Fitting a nanobody to a bacterial GIY-YIG protein

The target is a bacterial protein containing a GIY-YIG domain, with this sequence: MADKGKGNNRPPRNSLPAPLVQSFRRELDKALSEKDEQGRVWADAKWGVYAFYDYDGEPIYVGQTNEKLRVRVRRHLTNQRTDAVAMRILDVFEVAEMELWPLWELESTKRGDKAARELLNRVEYTAYLKAIEESKFKAILNEKIPPISPKIELPPSRRFELVTQEMRKERGHPDIRIARRAETLSRLAAVAHERGEVSDGLRRVLVIQAVRLAHLAAMRLAQAEGRPAPSASAIDIVGLVGSVEYEHSDPYGQTDIDSLIDGEDPGEE

The starting binder is a 115-residue nanobody: QLQLVESGGGLVQAGGSMRLSCAASRNFNPWYSGWHRQAPGKQRELVAKIIVDIISYADSVKGRFTISRDNTKNTVYLQMNSLKVEDTAVYYCAAWELKSSLFYWGQGTQVTVSS

Folding the sequences together gives this model.
């Protein structure tokens, strides 16, 4: 009888990523399992809005979904296709916290329901404007500005830690963050070079990321010299990019850069 | 706890009209207000809803039913015109309270449309 090496000699898939990736995914899984006071898992809502924050508590991204919060967040933060365009905008190792706004009243609603989508848009835009106002840069890294919508009162939310205090000390070191932002900026510039014509939103994010890098580097210089920390407002972002509250018209039409793999899975913001 | 009380149901001839009311037991600002119905042996179905200020209707009642809300009276209405026998059901109001993240339901009111 031929020897059929039937044994599975492969290690478990969750042991293959580097230890840093494994620890991040464990903390993400803990956060995605948290329950509210009614015993509902926050991340199990089909409809909702989410935000990501860096190691300084600075808001960096706001998005929405009607395909379940946990599914959308996992796609952003653990997508195995690490060369996707969306990964060039947001480096998962810059994400230290997330916030979830579930829309439980829509749980039984069909995904095509226009009133539910309008409510989702209003919650997303309101959360986006809140993030802009709270940002020390008055701008965040959304490639597309959420659809302009009337403001509403935001539903209850929960903010989740995605890293331990040890991970914060190691990954949040300013020089490591400077290096990651420089790499992200380089990747964004490569997209502009490779395509020749990219969305206005991607060009806007390139500027915002450059300002964020410059400010963090300037803070390190000031620290080394014993000077006070420089203000984030030393660079006028609105003067550089124009409005961050609405899209400027695009007379040439816009390639859908949110389609990470040539339109197979268009991103929802 | 917030209570919703429906009124206005009863017997009506086909082609007739009826107005349902749903009064809340206290002042609150509902993010969602809606009317649902359940015919005998059927599952409860949405009839009409207001999400903030966005109104929508089930296809079976468009053009015949109108939902409205009077926030000064904490009351939601369903005006039903051109009633059909198939509109016979128990009608329930529902509201969503943002702070509690809970739906509240009324006890229901019977609407019977005779031919």
């Amino acid at each position: 009888m031929a020897d059929k090496g039937k044994g599975n000699n492969r290690p478990p898939r969750n042991s293959l990523p580097a230890p840093l990736v494994q620890s991040f995914r464990r903390e993400l899984d803990k956060a995605l399992s948290e329950k509210d006071e009614q015993g509902r898992v926050w991340a199990d809502a089909k409809w909702g809005v989410y935000a990501f924050y860096d190691y300084d508590g600075e808001p960096i991204y706001v998005g929405q979904t009607n395909e379940k919060l946990r599914v959308r967040v996992r796609r952003h933060l653990t997508n195995q296709r690490t060369d996707a365009v969306a990964m060039r905008i947001l480096d998962v190792f810059e994400v230290a916290e997330m916030e979830l706004w579930p829309l439980w009243e829509l749980e039984s609603t069909k995904r095509g329901d226009k009133a539910a989508r309008e409510l989702l848009n209003r919650v997303e835009y309101t959360a986006y404007l809140k993030a802009i106002e709270e940002s020390k840069f008055k701008a965040i890294l959304n490639e597309k500005i959420p659809p302009i919508s009337p403001k509403i009162e935001l539903p209850p939310s929960r903010r989740f830690e995605l890293v331990t205090q040890e991970m914060r000390k190691e990954r949040g070191h300013p020089d490591i963050r400077i290096a990651r932002r420089a790499e992200t900026l380089s990747r964004l510039a490569a997209v502009a070079h490779e395509r020749g014509e990219v969305s206005d939103g991607l060009r806007r994010v390139l500027v915002i990321q450059a300002v964020r890098l410059a400010h963090l580097a300037a803070m390190r210089l000031a620290q080394a010299e014993g000077r006070p920390a420089p203000s984030a407002s030393a660079i006028d972002i609105v003067g550089l990019v124009g409005s961050v509250e609405y899209e400027h018209s695009d007379p040439y039409g816009q390639t859908d850069i949110d389609s990470l793999i040539d339109g197979e899975d268009p991103g929802e913001e | 706890q917030l209570q919703l009380v429906e009124s206005g149901g009863g017997l009506v001839q086909a082609g007739g009209s009826m107005r349902l009311s749903c009064a809340a037991s206290r002042n609150f600002n509902p993010w969602y207000s809606g009317w649902h119905r359940q015919a005998p042996g059927k599952q409860r179905e949405l009839v009409a809803k207001i999400i903030v200020d966005i109104i929508s209707y089930a296809d079976s009642v468009k053009g015949r039913f109108t939902i409205s809300r009077d926030n000064t009276k904490n009351t939601v209405y369903l005006q039903m015109n051109s009633l059909k026998v198939e509109d016979t059901a128990v009608y329930y109001c529902a509201a969503w309270e943002l702070k509690s993240s809970l739906f509240y339901w009324g006890q229901g009111t019977q609407v019977t449309v005779s031919s």

The site combines helical target residues, including Glu105, Ala115, Leu119 and Arg122, with loops carrying Gln38, Arg40, Asp113 and Glu153. The nanobody's binding loops are CDR1, CDR2 and CDR3. Numbering is sequential along each chain, and every replacement is in the binder. All structures and outcomes here are computed, so real binding may differ.

Is binding enhanced by W31Y with F103W? In CDR1, Trp31 rests against target Leu103, Glu105, Leu119, Val123, Ile152 and Pro155, while CDR3's Phe103 also meets Glu105. Yes, predicted binding is greatly enhanced, and this becomes the baseline for the next step. Both new rings touch target Glu105, and Tyr31 keeps target Leu119 while hydrogen bonding to the target backbone at Glu153. That bond may outweigh the lost packing, though either replacement could contribute.

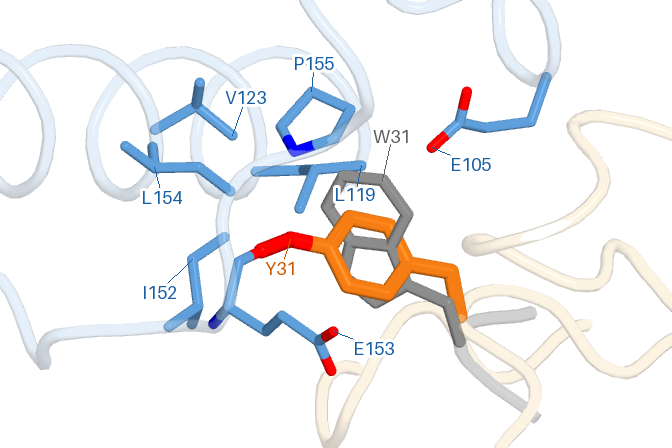
W31Y beside target Glu105, Leu119 and Glu153, with the old side chain gray, the new one orange and target residues blue. Only one of the repeated predictions is pictured each time, with dashes for its possible hydrogen bonds; only those that persist from model to model count as bonds in the text.

What consequence do I54K and L98Y have? CDR2's Ile54 lies against target Ala115, Glu118 and Arg122, and CDR3's Leu98 against target Glu153, Pro155 and Pro156. Predicted binding becomes much weaker, so the baseline stays. No reliable pose emerges, but a charge or a bulky ring may fit these packing positions poorly.

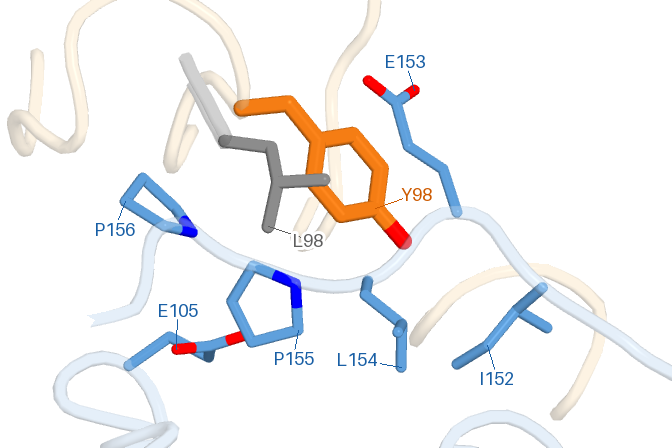
L98Y laid onto the earlier pose, near target Glu153, Pro155 and Pro156.

Can Y31L, I54W, S100T and S101Y be regarded as beneficial? Binder Tyr31 bonds to target Glu153 and Ile54 sits on the target helix. In CDR3, Ser100 grazes target Gln38 and Ser101 makes a backbone hydrogen bond with target Arg40. No, they are predicted to be highly detrimental and are dropped. The binder's placement is uncertain, although leucine cannot supply tyrosine's hydrogen bond and tryptophan may crowd the helix.

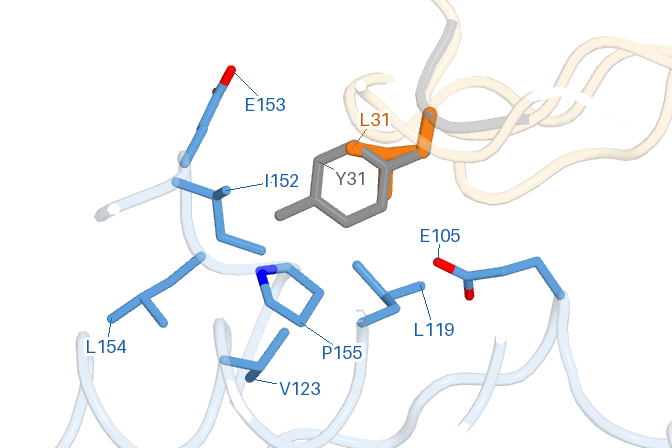
Y31L laid onto the earlier pose, near target Leu119 and Glu153.

What do Y31F, I51Y, S101E and W103K do to affinity? CDR2's Ile51 touches target Ala115 and Leu119, while binder Tyr31, Ser101 and Trp103 meet target Glu153, Arg40 and Glu105, respectively. They sharply lower predicted affinity, and the baseline holds. With no trustworthy pose, the missing hydroxyl and crowding at position 51 are only possible causes.

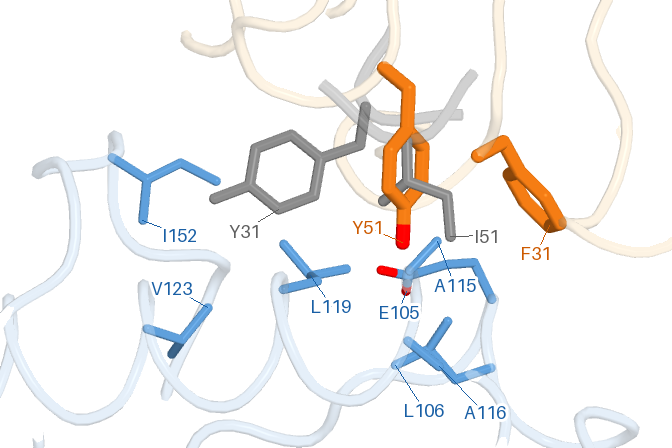
I51Y and Y31F near target Glu105, Ala115 and Leu119.

How do D53Y and I54Y affect binding? In CDR2, Asp53 forms a salt bridge with target Arg122, which neighboring Ile54 also touches. The pair severely impairs modelled binding and is discarded. The new contacts are unresolved, but tyrosine lacks the negative charge that complements arginine, a plausible cost.

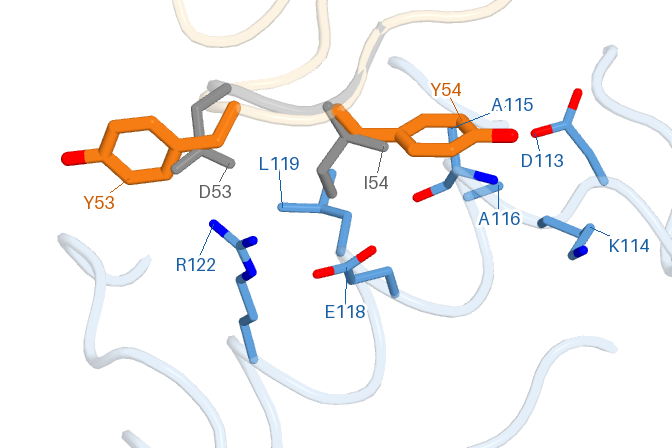
D53Y and I54Y laid onto the earlier pose, near target Glu118 and Arg122.

Will K49R, I51P, I54R and S101G let the binder engage more strongly? CDR2's Lys49 pairs with target Asp113, both isoleucines lean on the helix around target Ala115, and binder Ser101 bonds to target Arg40. No, predicted engagement is far weaker, and none is kept. The complex has no dependable arrangement, perhaps because proline distorts CDR2 or glycine loosens CDR3.

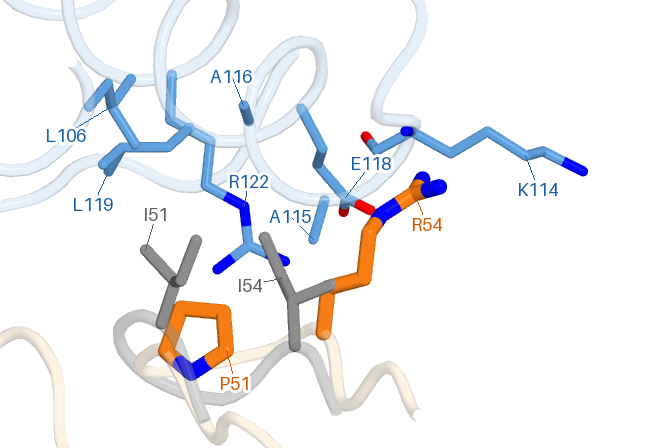
I51P and I54R laid onto the earlier pose, near target Ala115, Leu119 and Arg122.

Is binding enhanced by P30S, S33V, W96F and L98I? CDR1's Pro30 and Ser33 have no lasting target contact. CDR3's Trp96 touches target Trp104 and hydrogen bonds to target Glu105, while Leu98 meets the target's Glu153 loop. No, predicted binding is greatly diminished, so the baseline stands. No clear pose shows whether altered packing or a change in CDR1 shape is responsible.

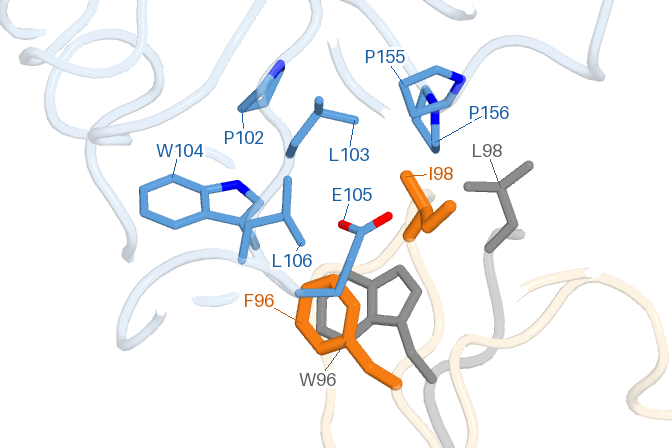
W96F and L98I laid onto the earlier pose, near target Trp104, Glu105 and Pro155.

What follows from Y31F with L98F? Binder Tyr31 bonds to the backbone of target Glu153, and Leu98 rests on that same target loop. Predicted binding becomes much weaker, and both are dropped. The geometry is uncertain, but phenylalanine removes the bonding hydroxyl at 31 and may be too bulky at 98.

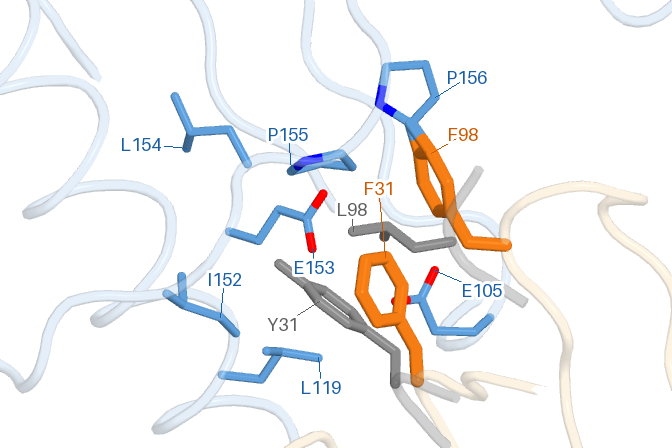
Y31F and L98F near target Glu153, Pro155 and Pro156.

Are I55A, W96F, L98I and K99R beneficial? CDR2's Ile55 has no steady partner, and CDR3's Lys99 brushes target Pro156. Binder Trp96 meets target Trp104 and Glu105, and Leu98 the target's Glu153 loop. Yes, they are predicted to be beneficial and form the new baseline. Binder Arg99 gains a salt bridge with target Glu153, Phe96 keeps its packing without the hydrogen bond, and Ile98 releases target Pro156. Elsewhere, binder Tyr32 gains target Glu105 and Leu106, Val52 gains target Leu119, and Ile54 leaves target Arg122. The new charge pair may help. Since W96F and L98I are tolerated here, suspicion for their earlier setback shifts toward P30S or S33V.

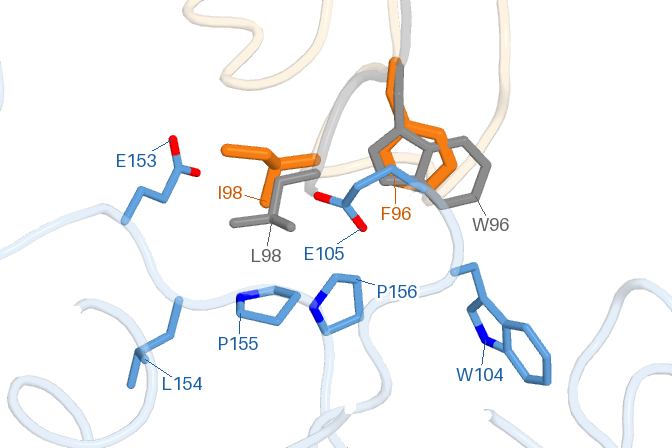
W96F and L98I near target Trp104, Glu105 and Glu153, with the old binder laid onto the new pose.

What do N29K and S33V do to affinity? Neither Asn29 nor Ser33 in CDR1 consistently touches the target. Predicted affinity falls steeply, leaving the baseline unchanged. The new residues make no steady contact either, but binder Tyr32 loses target Leu106. That hardly explains so large a drop, and an indirect effect on loop shape is possible.

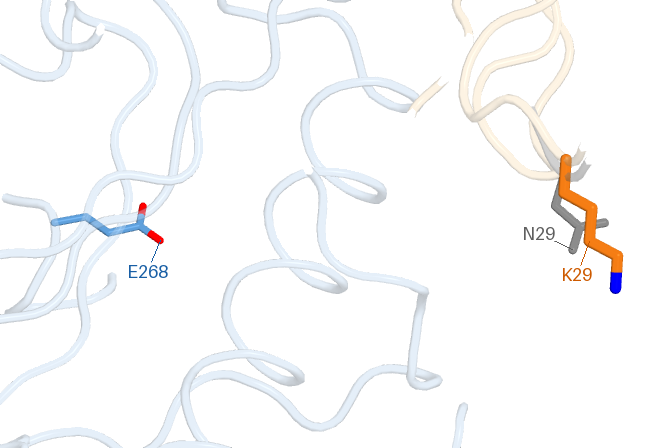
N29K shown with target Glu268.

How do Y31L, I54W, R99V and L102S affect binding? Binder Tyr31 and Arg99 both hold target Glu153, Ile54 meets target Ala115 and Glu118, and CDR3's Leu102 touches target Gln38. They badly impair predicted binding and are set aside. No convincing pose results, possibly because both polar links to target Glu153 are removed.

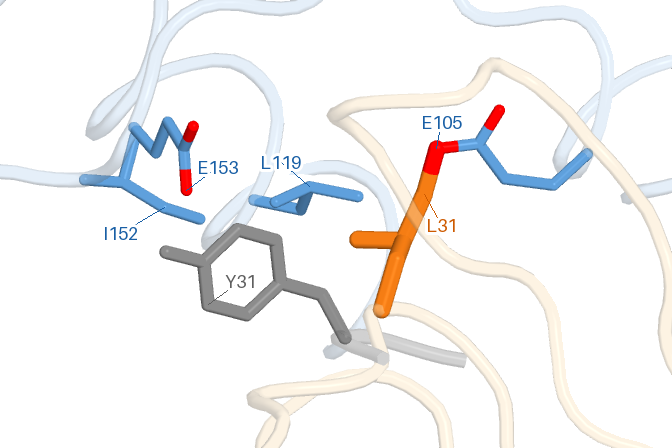
Y31L near target Leu119, Ile152 and Glu153.

Will F28Y, N29K, S100E and L102R strengthen engagement? CDR1's Phe28 and Asn29 lack steady target contacts, while binder Ser100 skims target Gln38 and Leu102 rests against it. Yes, predicted engagement is stronger, and all four join the baseline. Binder Lys29 now lies against target Glu153, and Glu100 and Ser101 gain backbone hydrogen bonds with target Gln38. Binder Tyr28 remains unengaged, Arg102 only grazes target Gln38, and Ile98 loses target Pro155. The added bonds and a positive charge near glutamate may explain the gain. N29K's presence also makes S33V the likelier problem in their earlier pairing.

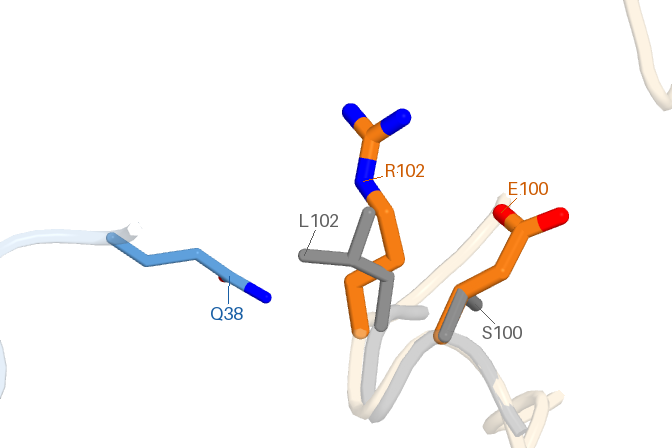
S100E and L102R beside target Gln38.

Is binding enhanced by Y32R with I54V? CDR1's Tyr32 covers target Glu105 and Leu106, and binder Ile54 touches target Ala115 and Glu118. No, predicted binding is greatly diminished, and the baseline remains. The binder cannot be placed reliably, but losing an aromatic face and shortening a nonpolar side chain could both cost packing.

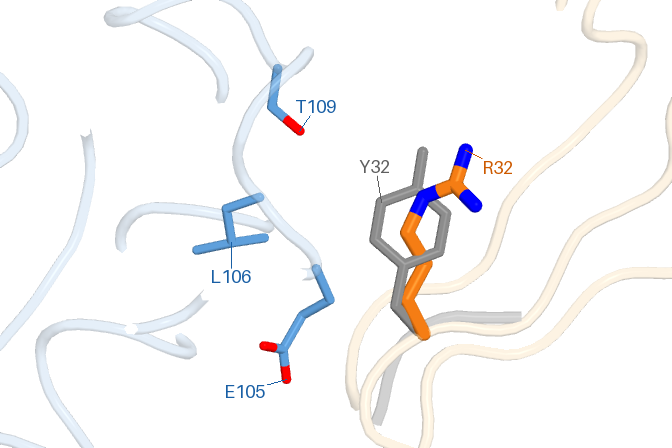
Y32R laid onto the earlier pose, near target Glu105, Leu106 and Thr109.

What consequence do K29R, Y31L, V52D and I54L have? Binder Lys29 and Tyr31 meet target Glu153, CDR2's Val52 touches target Leu119 and Arg122, and Ile54 touches target Ala115 and Glu118. Predicted binding becomes weaker, so none carries forward. Binder Asp52 gains a salt bridge to target Arg122 as Asp53 loses its own. Binder Arg29 disengages, Leu31 retains only target Ile152, and Leu54 only target Ala115. Trading one bridge for another probably cannot repay those losses.

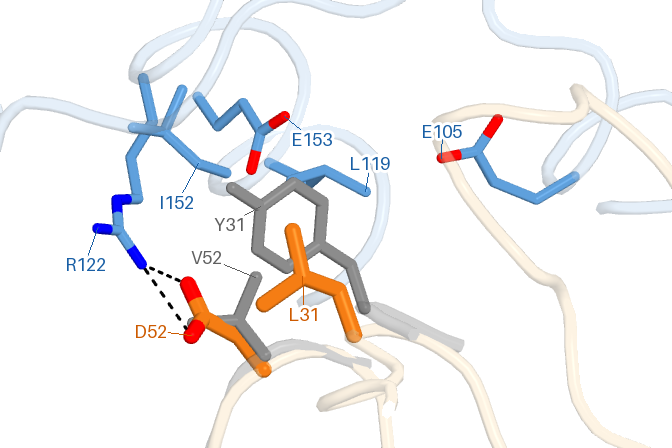
Y31L and V52D near target Leu119, Arg122 and Ile152.

Can K29I, S33M, A55T and R99S be regarded as beneficial? Binder Lys29 and Arg99 engage target Glu153, while Ser33 and Ala55 have no stable target contact. No, they are predicted to be strongly detrimental and are dropped. Of the new residues, only Ser99 brushes the target, at Pro156. The salt bridge disappears, and binder Tyr31 switches its hydrogen bond from target Glu153 to Glu105. A lost grip on that loop is a likely cause, though position 33 may also matter.

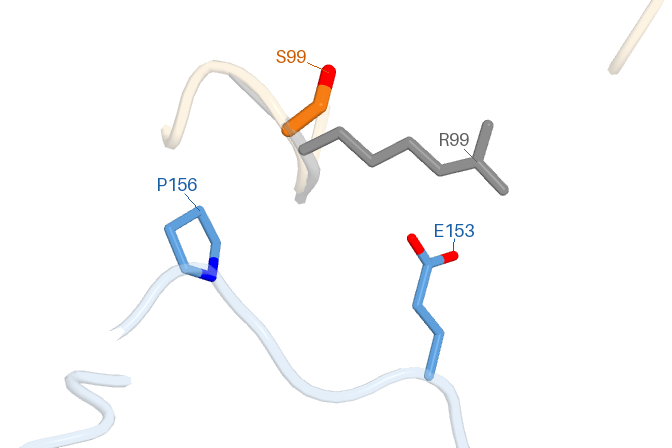
R99S near target Glu153 and Pro156.

The best design carries F28Y, N29K, W31Y, I55A, W96F, L98I, K99R, S100E, L102R and F103W. It has a confidently modelled interface and is predicted to bind far better than the start: QLQLVESGGGLVQAGGSMRLSCAASRNYKPYYSGWHRQAPGKQRELVAKIIVDIASYADSVKGRFTISRDNTKNTVYLQMNSLKVEDTAVYYCAAFEIRESRWYWGQGTQVTVSS

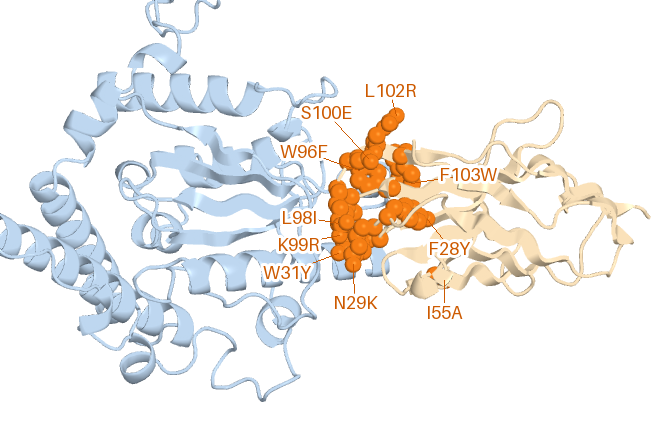
The whole final complex, with the target pale blue, the binder pale orange and side chains that differ from the start as orange spheres.

The predictions favor a binder that surrounds target Glu153, with Tyr31 bonding to its backbone, Arg99 pairing with its charge, and Lys29 and Ile98 alongside. They favor aromatic binder residues at 32, 96 and 103 around target Glu105, and aliphatic ones at 51, 52 and 54 along the target helix bearing Ala115 and Leu119. Flanking that patch, binder Lys49 and Asp53 complement target Asp113 and Arg122, while binder positions 100 and 101 add backbone hydrogen bonds at the target's Gln38 and Arg40 loop.

They disfavor combinations that replace binder Tyr31, Ile54 or Ser33, put a ring at 98, or remove the positive charge at 99. Because every step changes several residues, these preferences are inferences about each position.